An arginine in a loop of the target, an AlpA family transcriptional regulator from Gammaproteobacteria, is the landmark of this site. The binder, an antibody Fv, gathers both of its chains around it. Every structure and every effect on binding described here comes from computation, and none has been measured.

The target sequence is: MQLIKLPEVLKMVPVGKTTWYGLINSKQAPAPIQLGARSVAWDKADIEAWILKRKAANDSDLEASKN

The starting design is: VH: QVQLPESGPRLVKPSETLSLTCSVSGESITSQLYFYTWIRQHPGKGLEWIGNINKLGTANYSPSLKTRLTISIDTSKNQFYLRLNSATAADTAVYYCARFPPTNDVDEDDDEEPVVWGQGTTVTVSS VL: DIVMTQSPLSLPVTPGEPASISCRSSQSLVDSDGDNRLDWYLQKPGQSPQLLIYLASERDSGVPDRFSGSGSGTYFTLKISRVEAEDVGVYYCMQSYSPTATFGQGTKVEIK

Computed backbone of the complex, before any changes:
């Protein structure tokens, strides 16, 4: 398991910090793991799985619209 | 500017619940993933970390207080709360709320957010 | 629980002279990124605490450069190169390595 911090998350998912935390607020993105009293991180695999899930949803919507 | 005034009863009877509110002004409590924190200071003594909560409701509690302690957050009111059950005279202290930004969560150019403290409120637990 | 132990607990100083405060932790504060999760705070008389140093050695914005932090692992030092009258108060180290932070006992700095 590899933990990554926000700068690396935002390189993988190129949105702003406010947008990312908004997605987390609405449960549309993976919640962080708390490491310390002033630090959080994400499981890299959870970020990758989330990206693939969104890609699959977009591909499904595109295929439906072609019909 | 961001301010964190504490409020609540200044006198609590033994065995009752000590309840405090921290009101966050000047910024939304949900703007970032801050650590909203309670810290207390007994008369003539040092600082004691009590616990924290983030905007998602994830809380951490000092092990010495955990069995009596609840910290909660209401993002719609821009407030977070301390409840300490079964109060005793040993809970007499000045109570501070504070907002800690995450460290190293952005590049160097964006990581100069301040730590903000409330002014403190004195709570006395006495019969 | 991570225990933080400060020394000395009382530090009378002469203005213009250096001061040094140490802080020991019961376990290493080095996180997976190699950062030392240790802060220093000052509480001036009658005031709320204020951050001086974070990540063991980084000065907070607006903190004078006469304050410096050093150390790694389990042993940390705060130094004031030339103490001024406004530097009196109680200094605390705090670990943030654990999800449950802890403070040291405090070091009272006062003019003798």
């Amino acid at each position: 398991m590899q933990l990554i911090k926000l700068p690396e998350v935002l390189k993988m998912v190129p949105v702003g910090k406010t947008t990312w935390y908004g997605l987390i607020n609405s449960k549309q993105a993976p919640a962080p793991i708390q490491l310390g009293a002033r630090s959080v991180a994400w499981d890299k695999a959870d970020i990758e799985a989330w990206i693939l899930k969104r890609k699959a949803a977009n591909d499904s919507d595109l295929e439906a619209s072609k019909n | 500017q961001v301010q964190l005034p504490e409020s609540g009863p200044r006198l609590v009877k033994p065995s009752e619940t000590l309840s405090l509110t921290c009101s966050v002004s000047g910024e939304s409590i949900t703007s970032q993933l801050y650590f909203y924190t309670w810290i207390r200071q007994h008369p003539g003594k040092g600082l004691e970390w009590i616990g924290n909560i983030n905007k998602l409701g994830t809380a951490n509690y000092s092990p010495s207080l955990k069995t009596r302690l609840t910290i909660s957050i209401d993002t719609s009111k821009n407030q977070f709360y301390l409840r300490l059950n079964s109060a005793t005279a040993a809970d007499t202290a000045v109570y501070y709320c504070a907002r800690f930004p995450p460290t190293n969560d952005v590049d160097e150019d964006d990581d100069e957010e301040p730590v903000v403290w409330g002014q403190g409120t004195t709570v006395t637990v006495s019969s | 629980d991570i225990v933080m132990t400060q020394s000395p607990l009382s530090l009378p100083v002469t203005p213009g002279e250096p001061a040094s405060i140490s802080c020991r932790s019961s376990q290493s504060l080095v996180d997976s990124d190699g950062d030392n999760r240790l802060d220093w705070y000052l509480q001036k008389p009658g005031q709320s605490p204020q951050l001086l140093i974070y990540l063991a050695s980084e000065r907070d914005s607006g903190v004078p450069d006469r304050f410096s932090g050093s150390g790694s692992g389990t042993y940390f030092t705060l130094k004031i190169s030339r103490v001024e009258a406004e530097d009196v108060g109680v200094y605390y180290c705090m670990q943030s390595y654990s999800p449950t932070a802890t403070f040291g006992q405090g070091t009272k700095v006062e003019i003798k």

Antibody residues carry H: or L: for the heavy or light chain and are numbered sequentially along each chain, while target residues have no prefix. The arginine is Arg38. It forms a salt bridge with L:Asp39, lies against H:Phe100, and takes hydrogen bonds from the backbone of CDR-H3. Next door, Ala37 pairs with the backbone of CDR-L3. CDR-H1 covers Tyr21, Pro32 and Val40, and acidic antibody residues meet Lys5 and Lys17. Each candidate is built on the best design so far, the reference, and is compared with it.

The first candidate has isoleucine in place of H:Val106, which is predicted to be neutral. The valine, in CDR-H3, rests against Lys17 on a target helix, whereas the isoleucine only grazes Lys17 and Pro7. The extra carbon seems to find nothing to fill, and valine stays.

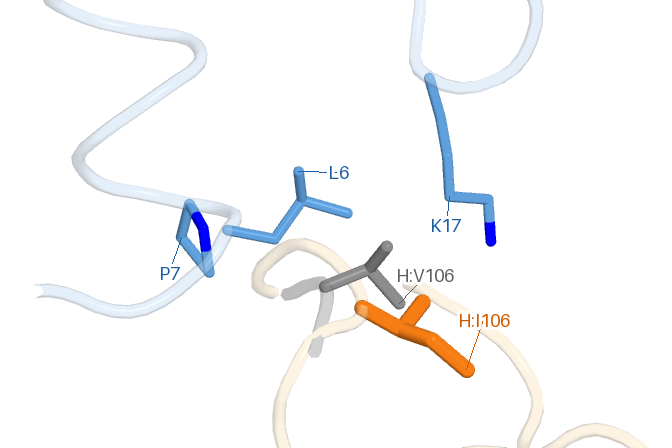
Isoleucine in place of H:Val106 near Leu6, Pro7 and Lys17, with the old side chain gray, the new one orange and the target's residues blue. Dashes in these pictures mark polar contacts in a single prediction; the description keeps to bonds found in a majority of the models.

With histidine in place of H:Phe35 and aspartate in place of L:Ser96, predicted affinity decreases sharply. In the reference, the CDR-H1 phenylalanine lies across Gln34, Ala37, Arg38, Ser39 and Val40, and the CDR-L3 serine touches Arg38 while its backbone hydrogen-bonds to that of Ala37. The candidate yields no reliable model of the complex. Both edits add polarity at the center of the site, but their effects cannot be separated here, and neither is kept.

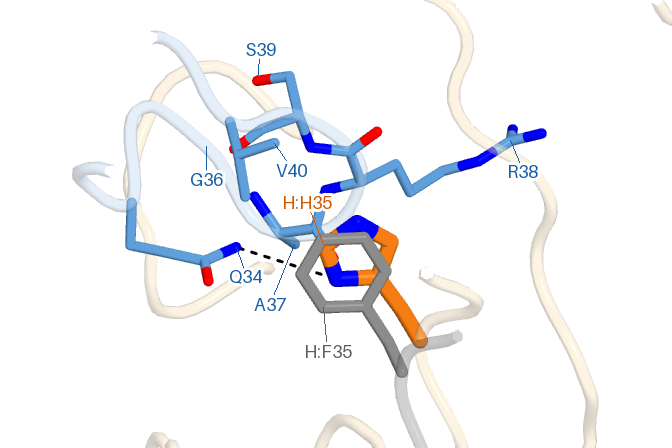
Histidine in place of H:Phe35, shown with Gln34, Gly36, Ala37, Arg38, Ser39 and Val40.

Arginine in place of H:Pro102, together with lysine in place of L:Ser96, is predicted to be strongly deleterious. The proline, in CDR-H3, makes only glancing contact with Arg38, though it sits between residues whose backbones hold that arginine. Again the complex cannot be modelled with confidence. Added positive charge beside Arg38 could be responsible, as could the loss of a proline that shapes the loop. The pair is dropped.

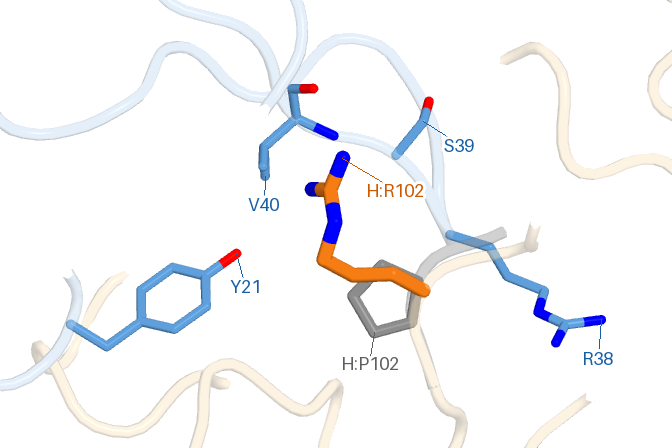
Arginine in place of H:Pro102, laid onto the earlier design's pose, with Tyr21, Arg38, Ser39 and Val40.

Predicted affinity decreases with serine in place of H:Phe35. The serine makes a hydrogen bond to the backbone of Ala37 but gives up the ring's broad contact from Gln34 to Val40, and H:Asn60 loses its hydrogen bond to Gln34. A small polar group appears to be poor compensation for so much covered surface, so the phenylalanine remains.

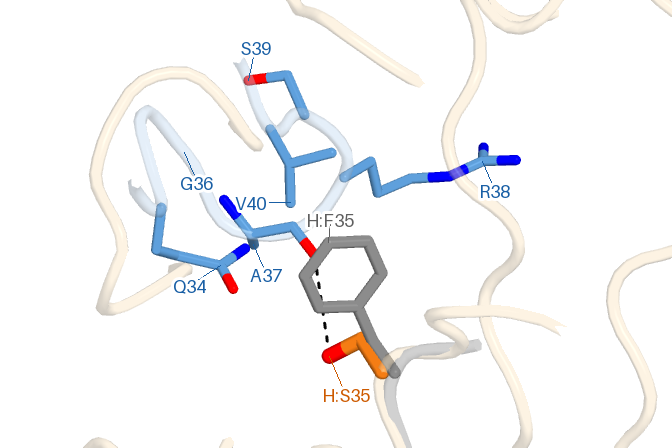
Serine in place of H:Phe35, with Gln34 and the stretch from Gly36 to Val40.

Tyrosine in place of H:Leu33 leaves predicted affinity essentially unchanged. This CDR-H1 position faces the largely nonpolar patch of Tyr21, Pro32 and Val40, and the tyrosine touches the same residues as the leucine. Its hydroxyl picks up no hydrogen bond to the target, and H:Leu56 loses contact with Ile24. An aromatic ring evidently fits, but the edit is not adopted.

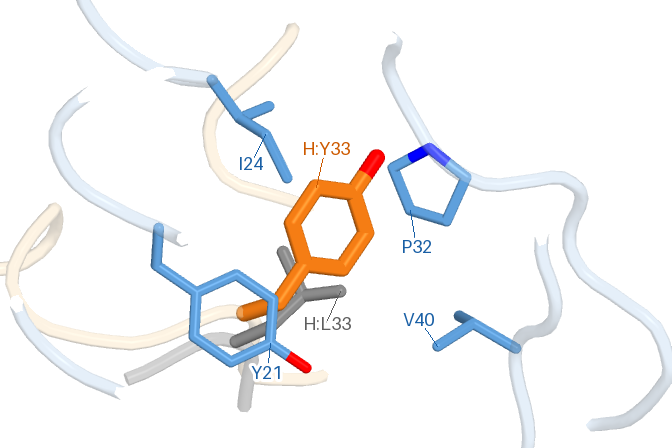
Tyrosine in place of H:Leu33, beside Tyr21, Ile24, Pro32 and Val40.

Histidine in place of H:Asn60, in CDR-H2, is predicted to be neutral. The asparagine hydrogen-bonds to Gln34 on a target strand. Histidine, which can also donate or accept such a bond, preserves it and leans its ring on the glutamine. That added contact earns nothing noticeable, and the reference stands.

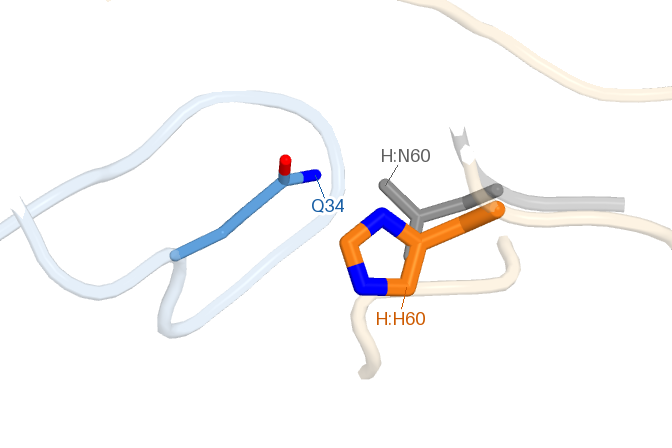
Histidine in place of H:Asn60, next to Gln34.

For asparagine in place of L:Ser96, predicted affinity holds steady. The hydrogen bond to Ala37 survives, as one might expect of a bond between backbones, and the residue now rests against Ala37 as well as Arg38. A modest, uncharged side chain seems to be tolerated without being rewarded. Serine is retained.

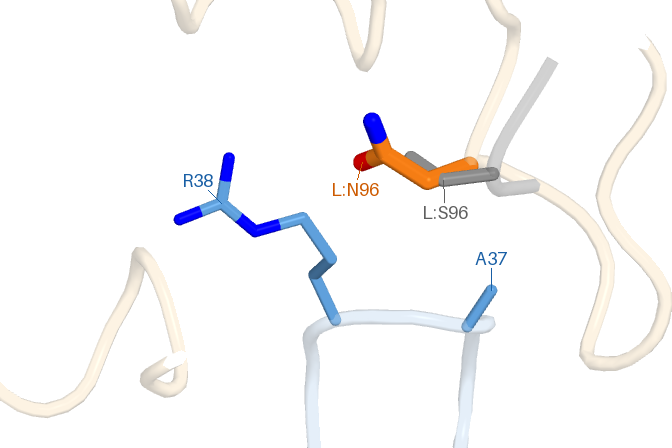
Asparagine in place of L:Ser96, with Ala37 and Arg38.

With glutamine in place of L:Arg37, predicted affinity increases. The arginine, in CDR-L1, puts a positive charge close to the target's Lys5, which L:Asp31 and L:Asp33 hold in salt bridges. The glutamine has no lasting contact with the target, so the gain most likely comes from relieving repulsion. Elsewhere, H:Asn52 gains a hydrogen bond to the backbone of Ala37 and L:Ser96 settles against that alanine, while H:Glu113 loses its salt bridge with Lys17. This candidate becomes the reference.

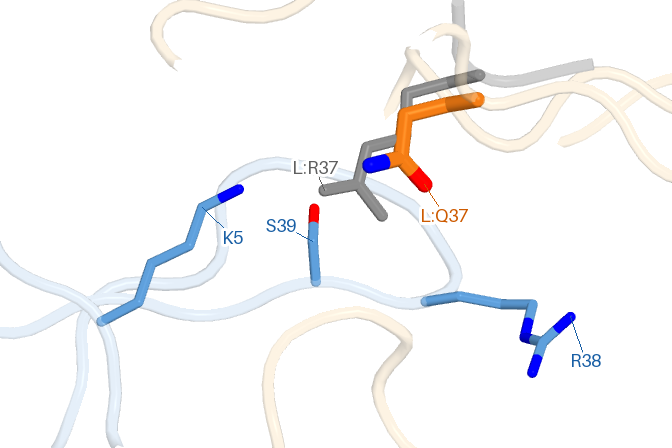
Glutamine in place of L:Arg37, shown with the target's Lys5, Arg38 and Ser39.

Phenylalanine in place of L:Ser96 is predicted to be deleterious. The backbone hydrogen bond and the contacts with Ala37 and Arg38 all persist, and the only loss is that H:Gln32 no longer touches Tyr21. The contacts offer little explanation, although a large ring may crowd a spot where serine and asparagine fit. The edit is set aside.

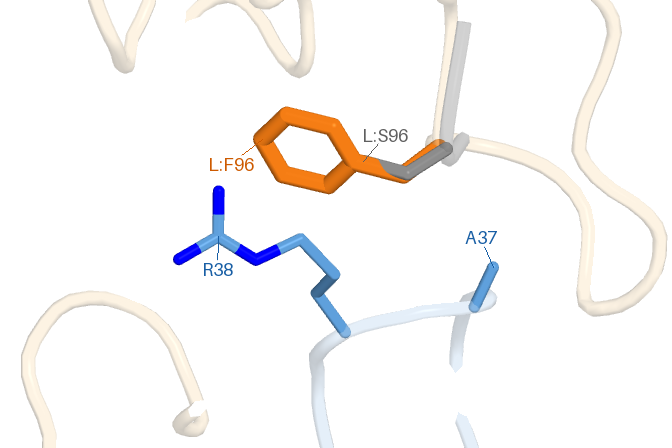
Phenylalanine in place of L:Ser96, beside Ala37 and Arg38.

Histidine in place of H:Phe35, this time alone, decreases predicted affinity. It hydrogen-bonds to Gln34 and still covers Ala37, Arg38 and Ser39, but it no longer reaches Val40, and H:Asn60 loses its own bond to Gln34. As with serine, a new polar interaction comes at the cost of packing, which suggests that this position needs a full nonpolar ring. Phenylalanine stays.

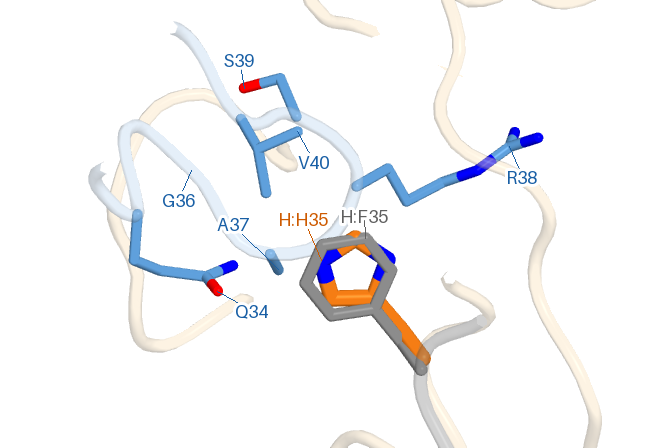
Histidine in place of H:Phe35, facing Gln34 and residues Gly36 through Val40.

Leucine in place of L:Ala101 brings a large decrease in predicted affinity. The alanine, in CDR-L3, only brushes Ala37, and with leucine no dependable binding pose emerges. A light contact need not mean spare room: the larger side chain may collide with the target loop or distort CDR-L3, though without a pose this is conjecture. Alanine is kept.

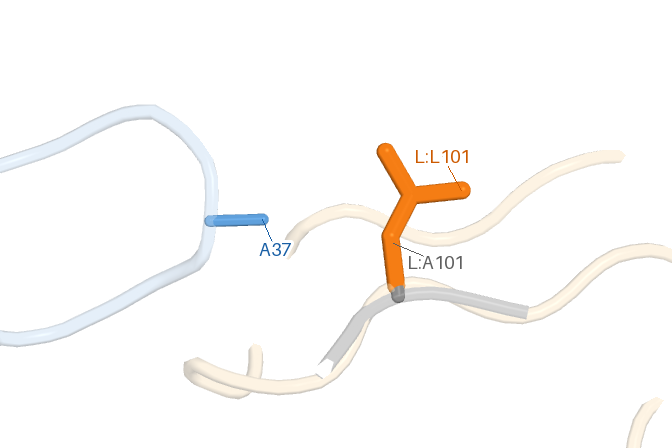
Leucine in place of L:Ala101, near Ala37.

Phenylalanine in place of H:Asn60 is predicted to be neutral. The hydrogen bond to Gln34 gives way to packing against the same residue. Further off, the salt bridge with Lys17 passes from H:Asp110 to H:Asp105, H:Val106 meets Pro7, and L:Pro99 meets Leu35. Since asparagine, histidine and phenylalanine all fare alike, the bond to Gln34 looks replaceable. The reference is unchanged.

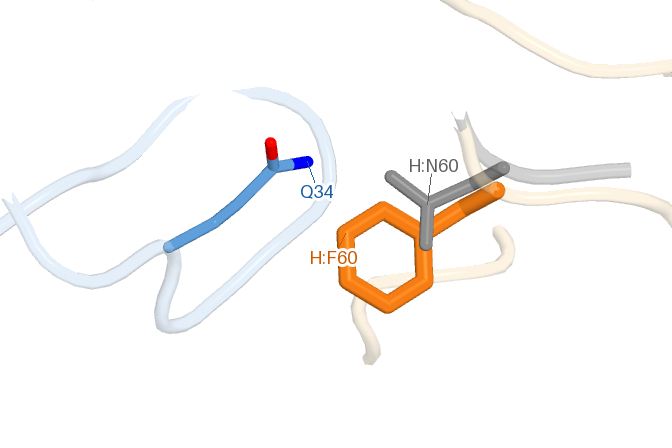
Phenylalanine in place of H:Asn60, alongside Gln34.

Predicted affinity increases with phenylalanine in place of H:Leu33. The partners are still Tyr21, Pro32 and Val40, but a flat ring plausibly covers them more fully than leucine does. The neighboring H:Gln32 trades its contact with Tyr21 for a hydrogen bond to Thr18, and H:Asp105 gains a salt bridge with Lys17. Tyrosine brought no such gain, perhaps because its hydroxyl is a burden on this patch, although it was tried on an earlier reference. The phenylalanine is carried forward.

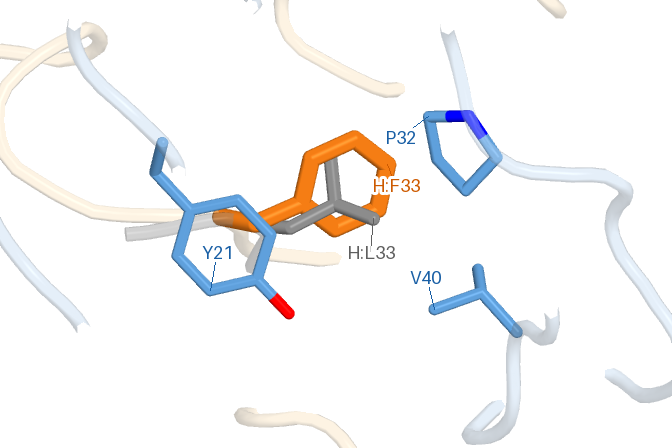
Phenylalanine in place of H:Leu33, with Tyr21, Pro32 and Val40.

Leucine in place of H:Gln32, combined with serine in place of H:Asn104, is predicted to be beneficial. In CDR-H1, the glutamine touches Lys17 and hydrogen-bonds to Thr18, whereas the leucine packs against both, a reasonable match for the lysine's aliphatic stem and the threonine's methyl group. In CDR-H3, the serine keeps the asparagine's contact with Lys5 but not its hydrogen bond to the backbone of Val40. H:Glu113 comes to rest on Lys17, while H:Asn52 loses its bond to Ala37 and H:Asp105 its salt bridge with Lys17. Better packing may outweigh the lost polar contacts, but neither edit can be credited separately. Both enter the reference.

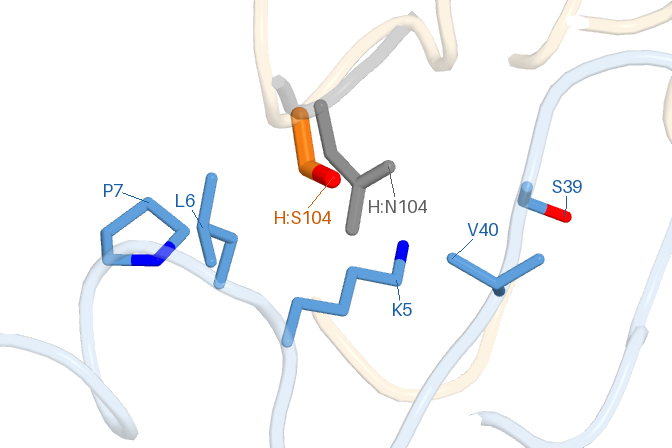
Serine in place of H:Asn104, shown with Lys5, Leu6, Pro7, Ser39 and Val40.

Alanine in place of L:Ser96 makes no appreciable difference to predicted affinity. It keeps the backbone hydrogen bond to Ala37 and the contacts with Ala37 and Arg38. The serine hydroxyl therefore seems dispensable, consistent with a position that works mainly through its backbone. The reference keeps its serine.

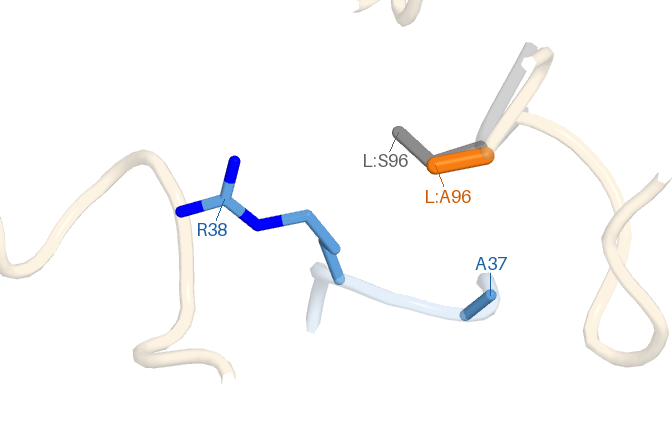
Alanine in place of L:Ser96, next to Ala37 and Arg38.

The best design overall has glutamine in place of L:Arg37, phenylalanine in place of H:Leu33, leucine in place of H:Gln32 and serine in place of H:Asn104. Its predicted affinity is far higher than that of the start, and its interface is modelled with confidence.

Its sequence is: VH: QVQLPESGPRLVKPSETLSLTCSVSGESITSLFYFYTWIRQHPGKGLEWIGNINKLGTANYSPSLKTRLTISIDTSKNQFYLRLNSATAADTAVYYCARFPPTSDVDEDDDEEPVVWGQGTTVTVSS VL: DIVMTQSPLSLPVTPGEPASISCRSSQSLVDSDGDNQLDWYLQKPGQSPQLLIYLASERDSGVPDRFSGSGSGTYFTLKISRVEAEDVGVYYCMQSYSPTATFGQGTKVEIK

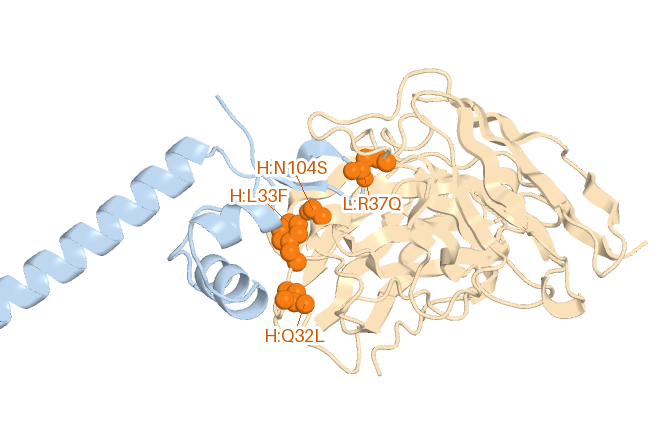
The whole final complex, with the target pale blue, the binder pale orange and the side chains that differ from the start as orange spheres.

For this target, the predictions favor a binder that holds Arg38 with the carboxylate of L:Asp39, the ring of H:Phe100 and the backbone at H:Pro101 and H:Thr103, and that pairs with Ala37 through the backbone at L:Ser96 and L:Ser98. They favor phenylalanine at H:35, spanning Gln34 to Val40, and at H:33, over Tyr21, Pro32 and Val40. Leucine at H:32 and serine at H:104 are supported as a pair. The target's lysines are met by acids, L:Asp31 and L:Asp33 at Lys5 and H:Asp110 and H:Glu113 at Lys17, and a neutral residue is preferred to arginine at L:37. There is latitude at H:60, between valine and isoleucine at H:106, and among small or modest uncharged residues at L:96. The changes to avoid are polar replacements for H:Phe35, bulk at L:96 or L:101 and, less certainly because they were only tried in pairs, new charges at L:96 or H:102 beside Arg38.